The target is a phosphoribosyltransferase domain-containing protein from Cyclobacteriaceae.

Target sequence: MSLQSICEAIRAFPFPQADLVLGIATGGIYPAMLIAHELGLPFRSVQVNYRDETNTPQRPQPAFLSDLRLDGLSPGAAVLLVDDVSVTGKTLGVVKAALSGFRVTTIVLKGKADHVLLPTLNTCVTWPWYEYKTSQLNEG

Starting nanobody, numbered sequentially along the chain: QLQLVESGGGLVQAGGSMRLSCAASRNINIYYGGWHRQAPGKQRELVAKIRGDKIYYADSVKGRFTISRDNTKNTVYLQMNSLKVEDTAVYYCAAASYTENPPYWGQGTQVTVSS

Every structure and binding effect here is a computed prediction, and none is measured.

## Candidate 1

We put A96→L and T99→S on the binder, and predicted affinity increases relative to the starting design. Both sit in CDR3. Alanine 96 has no lasting contact, whereas leucine reaches target P14 and P16; position 99 gives up a faint contact with target R103. Leucine against two nonpolar proline rings is the likelier explanation, though the mutations come together. Both enter the baseline, our best design so far.

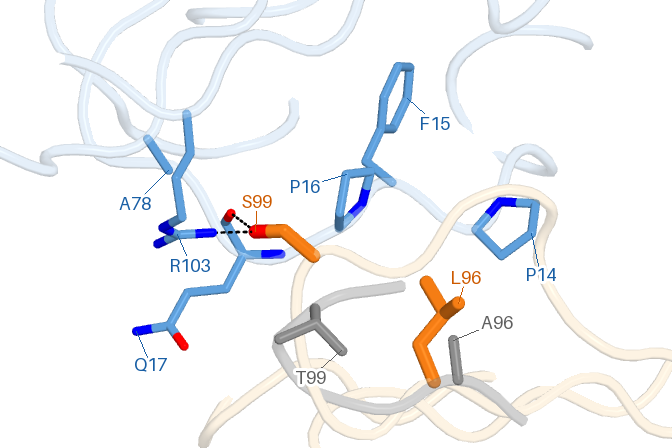
A96→L and T99→S near target P14, P16 and R103, with old side chains gray, new ones orange and target residues blue. Dashes in these pictures mark polar contacts in a single prediction; the text follows the consensus of the predictions, so the two can differ.

## Candidate 2

For Y32→V with K54→V, predicted binding is far lower, so the baseline stays. In CDR1, Y32 rests against target P14, while K54 in CDR2 has no regular partner. The variant cannot be placed reliably, so we can only infer that valine is too small to cover the proline.

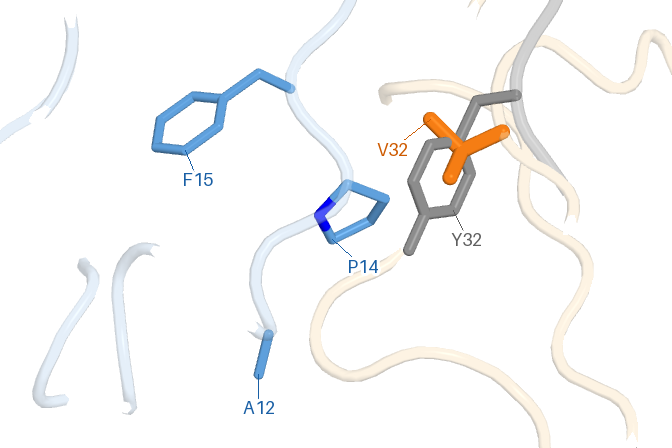
Y32→V beside target A12, P14 and F15.

## Candidate 3

Introduced into the baseline, Y56→R and L96→K produce a large predicted loss in binding, and we drop them. Binder Y56, in CDR2, lies against target R11, and binder L96 covers target P14 and P16. No dependable arrangement emerges afterward. Plausibly, arginine repels R11, or lysine puts an unwelcome charge against the prolines.

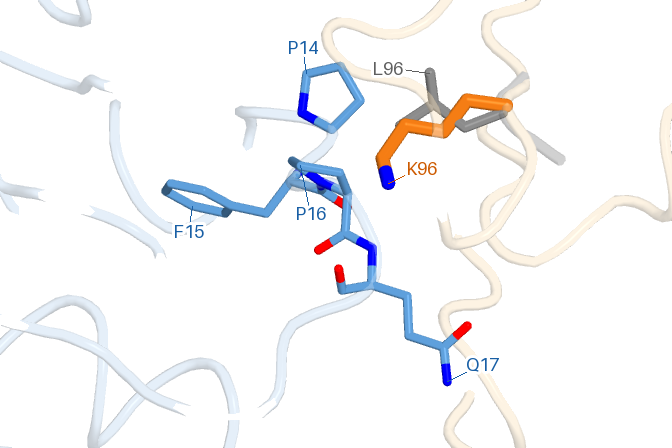
L96→K laid onto the earlier design's pose, near target P14 and P16.

## Candidate 4

Here's my read of the prediction for Y32→E with P103→Y: probably a large loss in affinity, so neither stays. Binder Y32 and P103, the latter in CDR3, both contact target P14, and their replacements have no trustworthy placement. A charge at one position and extra bulk at the other may spoil the fit around that proline.

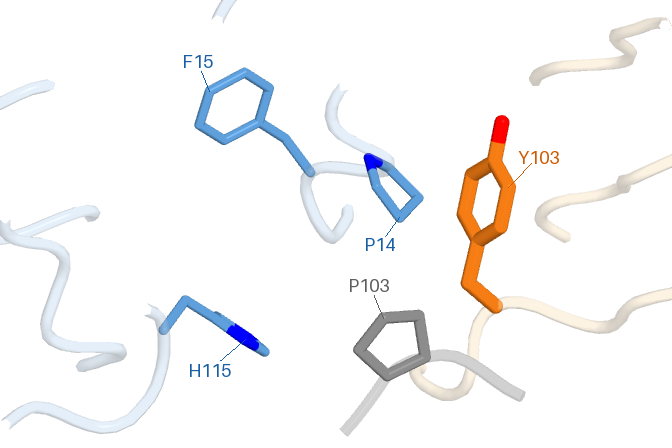
P103→Y with target P14, F15 and H115.

## Candidate 5

In silico, R51→L with Y56→L should sharply lower affinity, leaving the baseline in place. These CDR2 residues originally lean on target L39 and R11, respectively; where the leucines would sit is uncertain. Nonpolar character alone seems insufficient, perhaps because leucine lacks both arginine's reach and tyrosine's flat face.

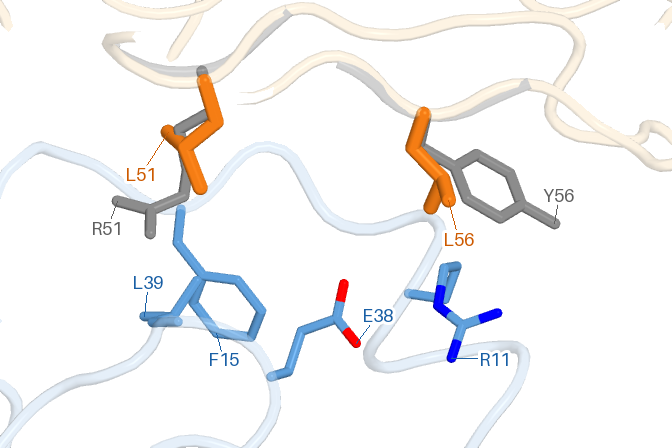
R51→L and Y56→L laid onto the earlier design's pose, near target R11 and L39.

## Candidate 6

Here R51→Y with L96→Y greatly lowers predicted binding, and we keep neither. In the baseline, R51 meets target L39 and L96 meets target P14 and P16. The variant finds no convincing position. A rigid aromatic ring may fit poorly at either site, but we cannot tell which.

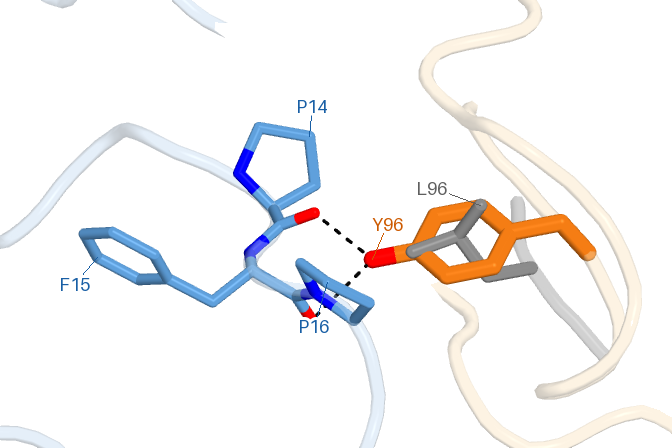
L96→Y beside target P14, F15 and P16.

## Candidate 7

With K54→R and S99→T on the binder, predicted affinity roughly matches the baseline, which stays. Neither original residue has a consistent contact. Arginine now hydrogen-bonds to the backbone of target L39, and threonine grazes target R103. An added hydrogen bond need not help, possibly because it only replaces bonds to water.

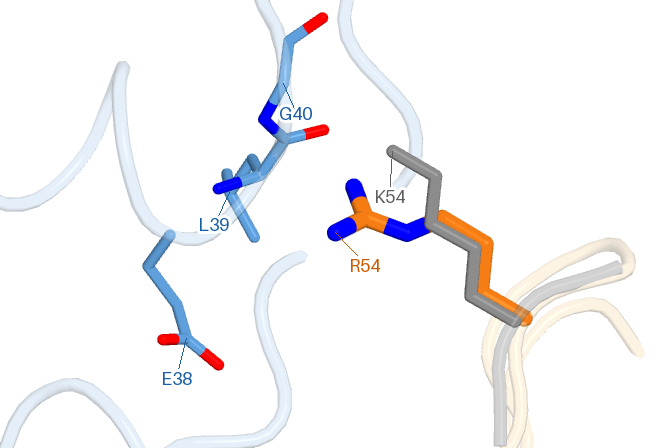
K54→R beside target E38, L39 and G40.

## Candidate 8

For Y31→L with L96→Y, modelled binding is much lower, and both are discarded. Y31, in CDR1, lies across target P16 and Q17, sharing P16 with binder L96. The new contacts cannot be read with confidence. Tyrosine at 96 now appears in two large losses, suggesting crowding at the prolines, although each time another contact residue changes too.

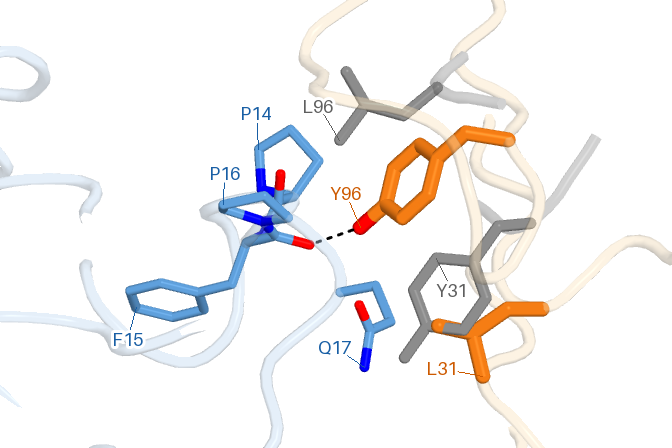
Y31→L and L96→Y near target P14, P16 and Q17.

## Candidate 9

Introduced into the baseline, Y31→F and R51→K produce a steep loss in computed binding, so we leave them behind. The original contacts, with target P16 and Q17 for Y31 and target L39 for R51, give way to an unresolved interface. Yet both mutations are conservative. Tyrosine's hydroxyl or arginine's broad guanidinium group may matter, but the contacts don't settle it.

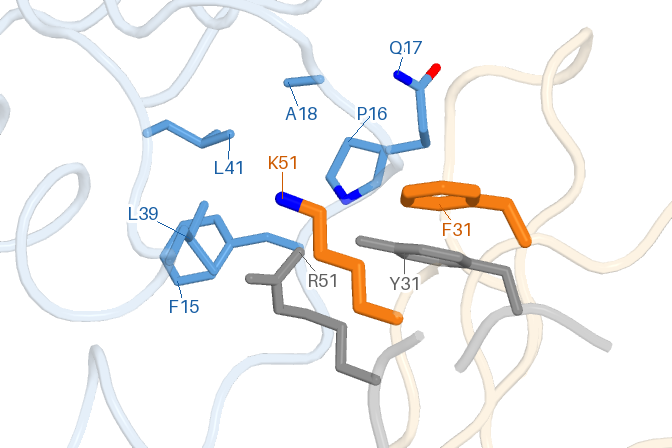
Y31→F and R51→K near target P16, Q17 and L39.

## Candidate 10

My read of the prediction for I28→F with K54→R is probably no real difference, and the baseline holds. Position 28, in CDR1, makes no sustained contact before or after. Arginine 54 again gains a hydrogen bond to the backbone of target L39, while binder N101 loses one to target H115. These changes may offset each other.

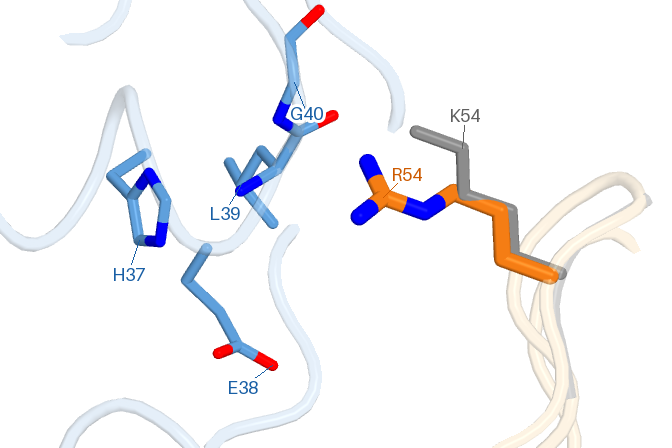
K54→R with target H37, E38, L39 and G40.

## Candidate 11

In silico, D53→G with P102→K should raise affinity. Position 53, in CDR2, has no stable contact either way. In CDR3, proline 102 only brushes target H115, whereas lysine settles against it. Binder N101 gains contact with target T105 and now uses its backbone to hydrogen-bond to H115, replacing its earlier bond. Binder W105, in the framework, also reaches target P14.

Removing proline may let CDR3 seat more closely, though glycine could contribute indirectly. Both mutations join L96 and S99 in the new baseline.

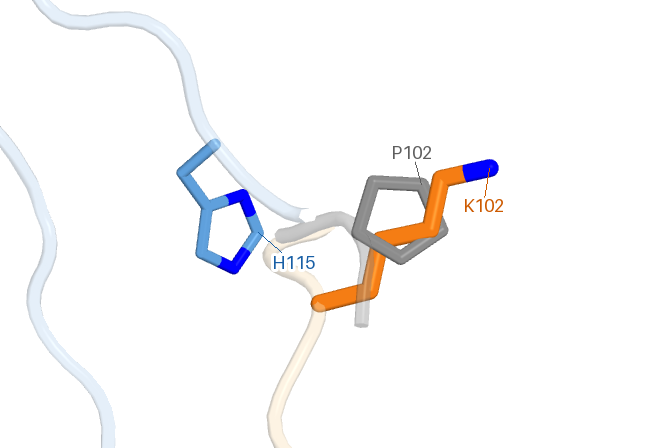
P102→K beside target H115.

## Candidate 12

Here R51→G with S99→F lowers predicted binding severely, and neither carries forward. In this baseline, R51 both touches target L39 and hydrogen-bonds to its backbone, while S99 just skims target R103. The variant's placement is unreliable. Glycine removes the side chain that reaches L39, a likely cost, though phenylalanine's bulk could also interfere.

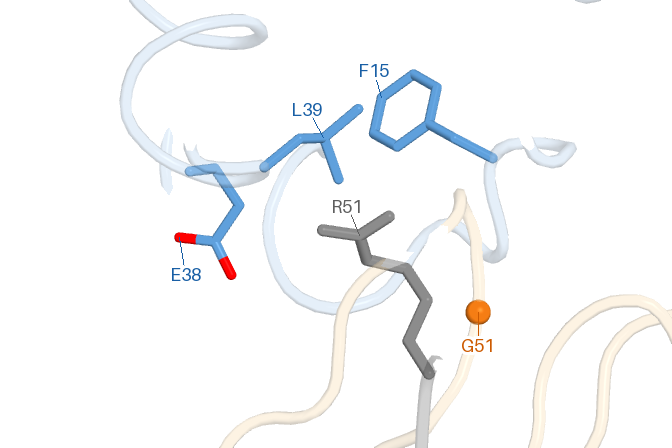
R51→G near target F15, E38 and L39.

## Candidate 13

With Y31→K and Y32→T on the binder, expected affinity falls far below the baseline, which we retain. Together, the tyrosines cover target P14, P16 and Q17. Without them, no clear binding arrangement appears. Presumably a flexible, charged chain and a small polar one replace those rings poorly.

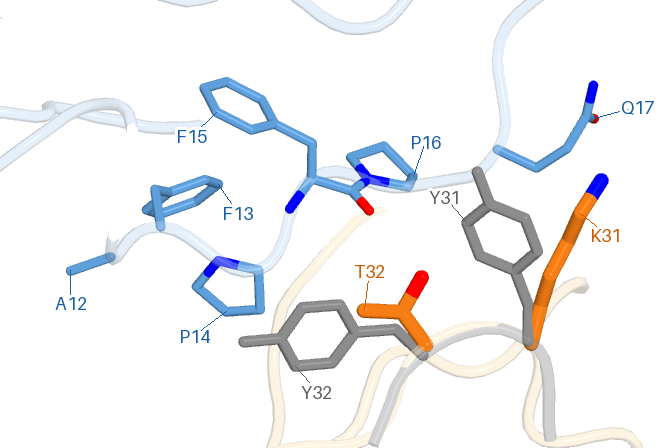
Y31→K and Y32→T laid onto the earlier design's pose, near target P14, P16 and Q17.

## Candidate 14

For K49→Y with R51→Y, predicted binding is far lower, and we set both aside. K49, in CDR2, forms a salt bridge with target E38 and hydrogen-bonds to the backbone of target R11; binder R51 bonds to the backbone of target L39. The tyrosines' contacts are uncertain, but a neutral ring cannot keep that salt bridge, which may explain part of the loss.

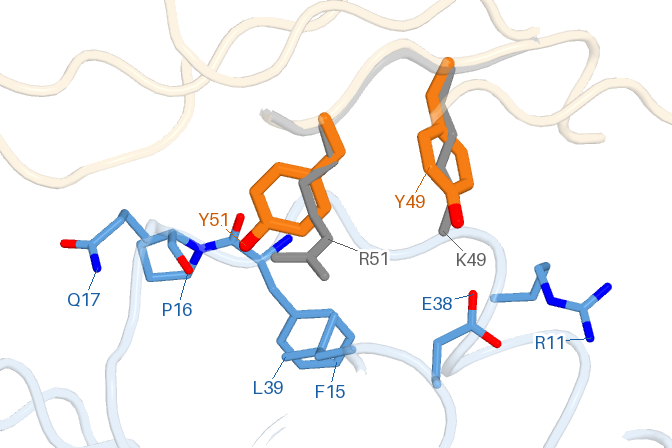
K49→Y and R51→Y laid onto the earlier design's pose, near target R11, E38 and L39.

## Candidate 15

Introduced into the baseline, Y32→L and K54→D produce a large loss in modelled binding, so neither is kept. Beforehand, Y32 meets target P14 and K54 lightly touches target L39 and G40; afterward, the complex is poorly defined. Leucine may fit the proline less well than a ring, and aspartate may be repelled by target E38.

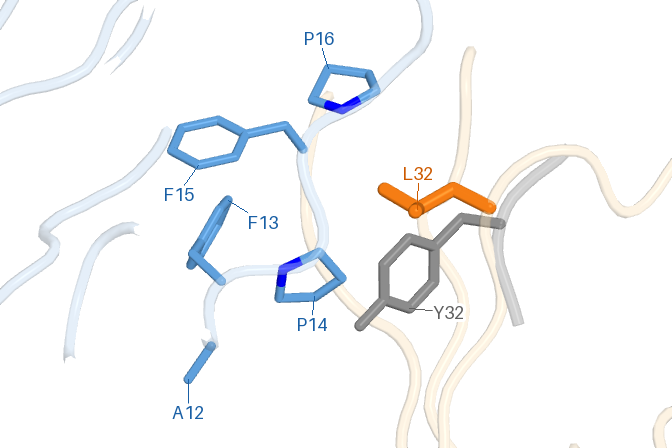
Y32→L laid onto the earlier design's pose, near target F13, P14 and F15.

## Candidate 16

Here's my read on Y31→W with N101→H: probably no real difference in predicted affinity, so the baseline stands. Tryptophan keeps tyrosine's contacts with target P16 and Q17. Histidine keeps its backbone bond to target H115 but loses asparagine's contacts with target P16 and T105, including a hydrogen bond to T105. Meanwhile, binder R51 gains contact with target F15 and bonds to the backbones of F15 and P16, perhaps compensating.

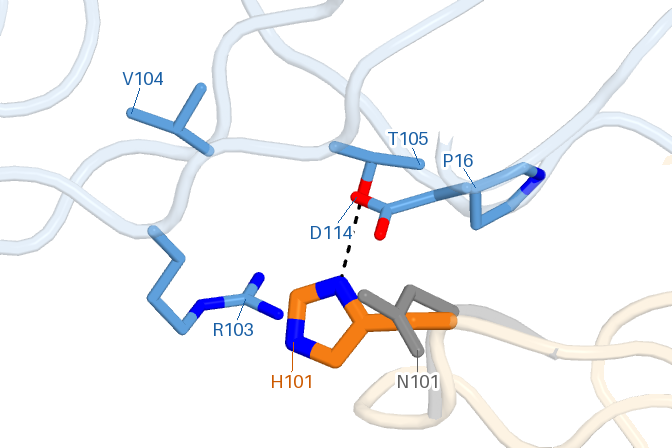
N101→H near target P16, R103 and T105.

## What this target wants

The best design overall is candidate 11, carrying D53→G, A96→L, T99→S and P102→K. It is predicted to bind far better than the start, with moderate confidence in its interface.

Final sequence: QLQLVESGGGLVQAGGSMRLSCAASRNINIYYGGWHRQAPGKQRELVAKIRGGKIYYADSVKGRFTISRDNTKNTVYLQMNSLKVEDTAVYYCAALSYSENKPYWGQGTQVTVSS

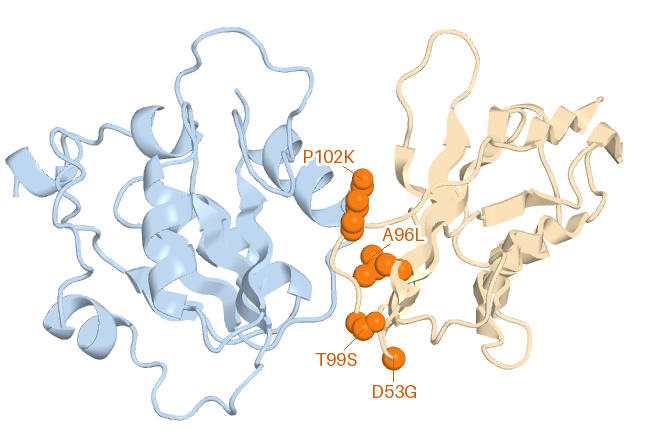
The whole final complex, with the target pale blue, the binder pale orange and side chains that differ from the start as orange spheres.

The predictions favor rings and nonpolar side chains around the target's P14–Q17 loop. Binder Y32, P103 and W105 meet P14, while binder L96 and Y31 meet P16, with Y31 also reaching Q17. Tryptophan appears acceptable at 31, at least alongside N101→H.

Along the target's helices, they favor long, positive hydrogen-bond donors: binder K49 for target E38 and the R11 backbone, and binder R51 for target L39. Binder Y56 supplies a ring against target R11, and framework H36 and L46 contact target A12.

In CDR3, they favor N101 against target T105 and H115, and K102 against H115, remembering that K102 arrives with G53, just as L96 arrives with S99. An extra hydrogen bond from binder position 54 brings no evident gain.

The predictions argue against replacing the ring at binder position 32, putting charge or a bulky ring at 96, and exchanging K49, R51 or Y56. Because every candidate changes two residues, these cautions remain inferences, best supported at 32, 51 and 96, where large losses recur with different partners.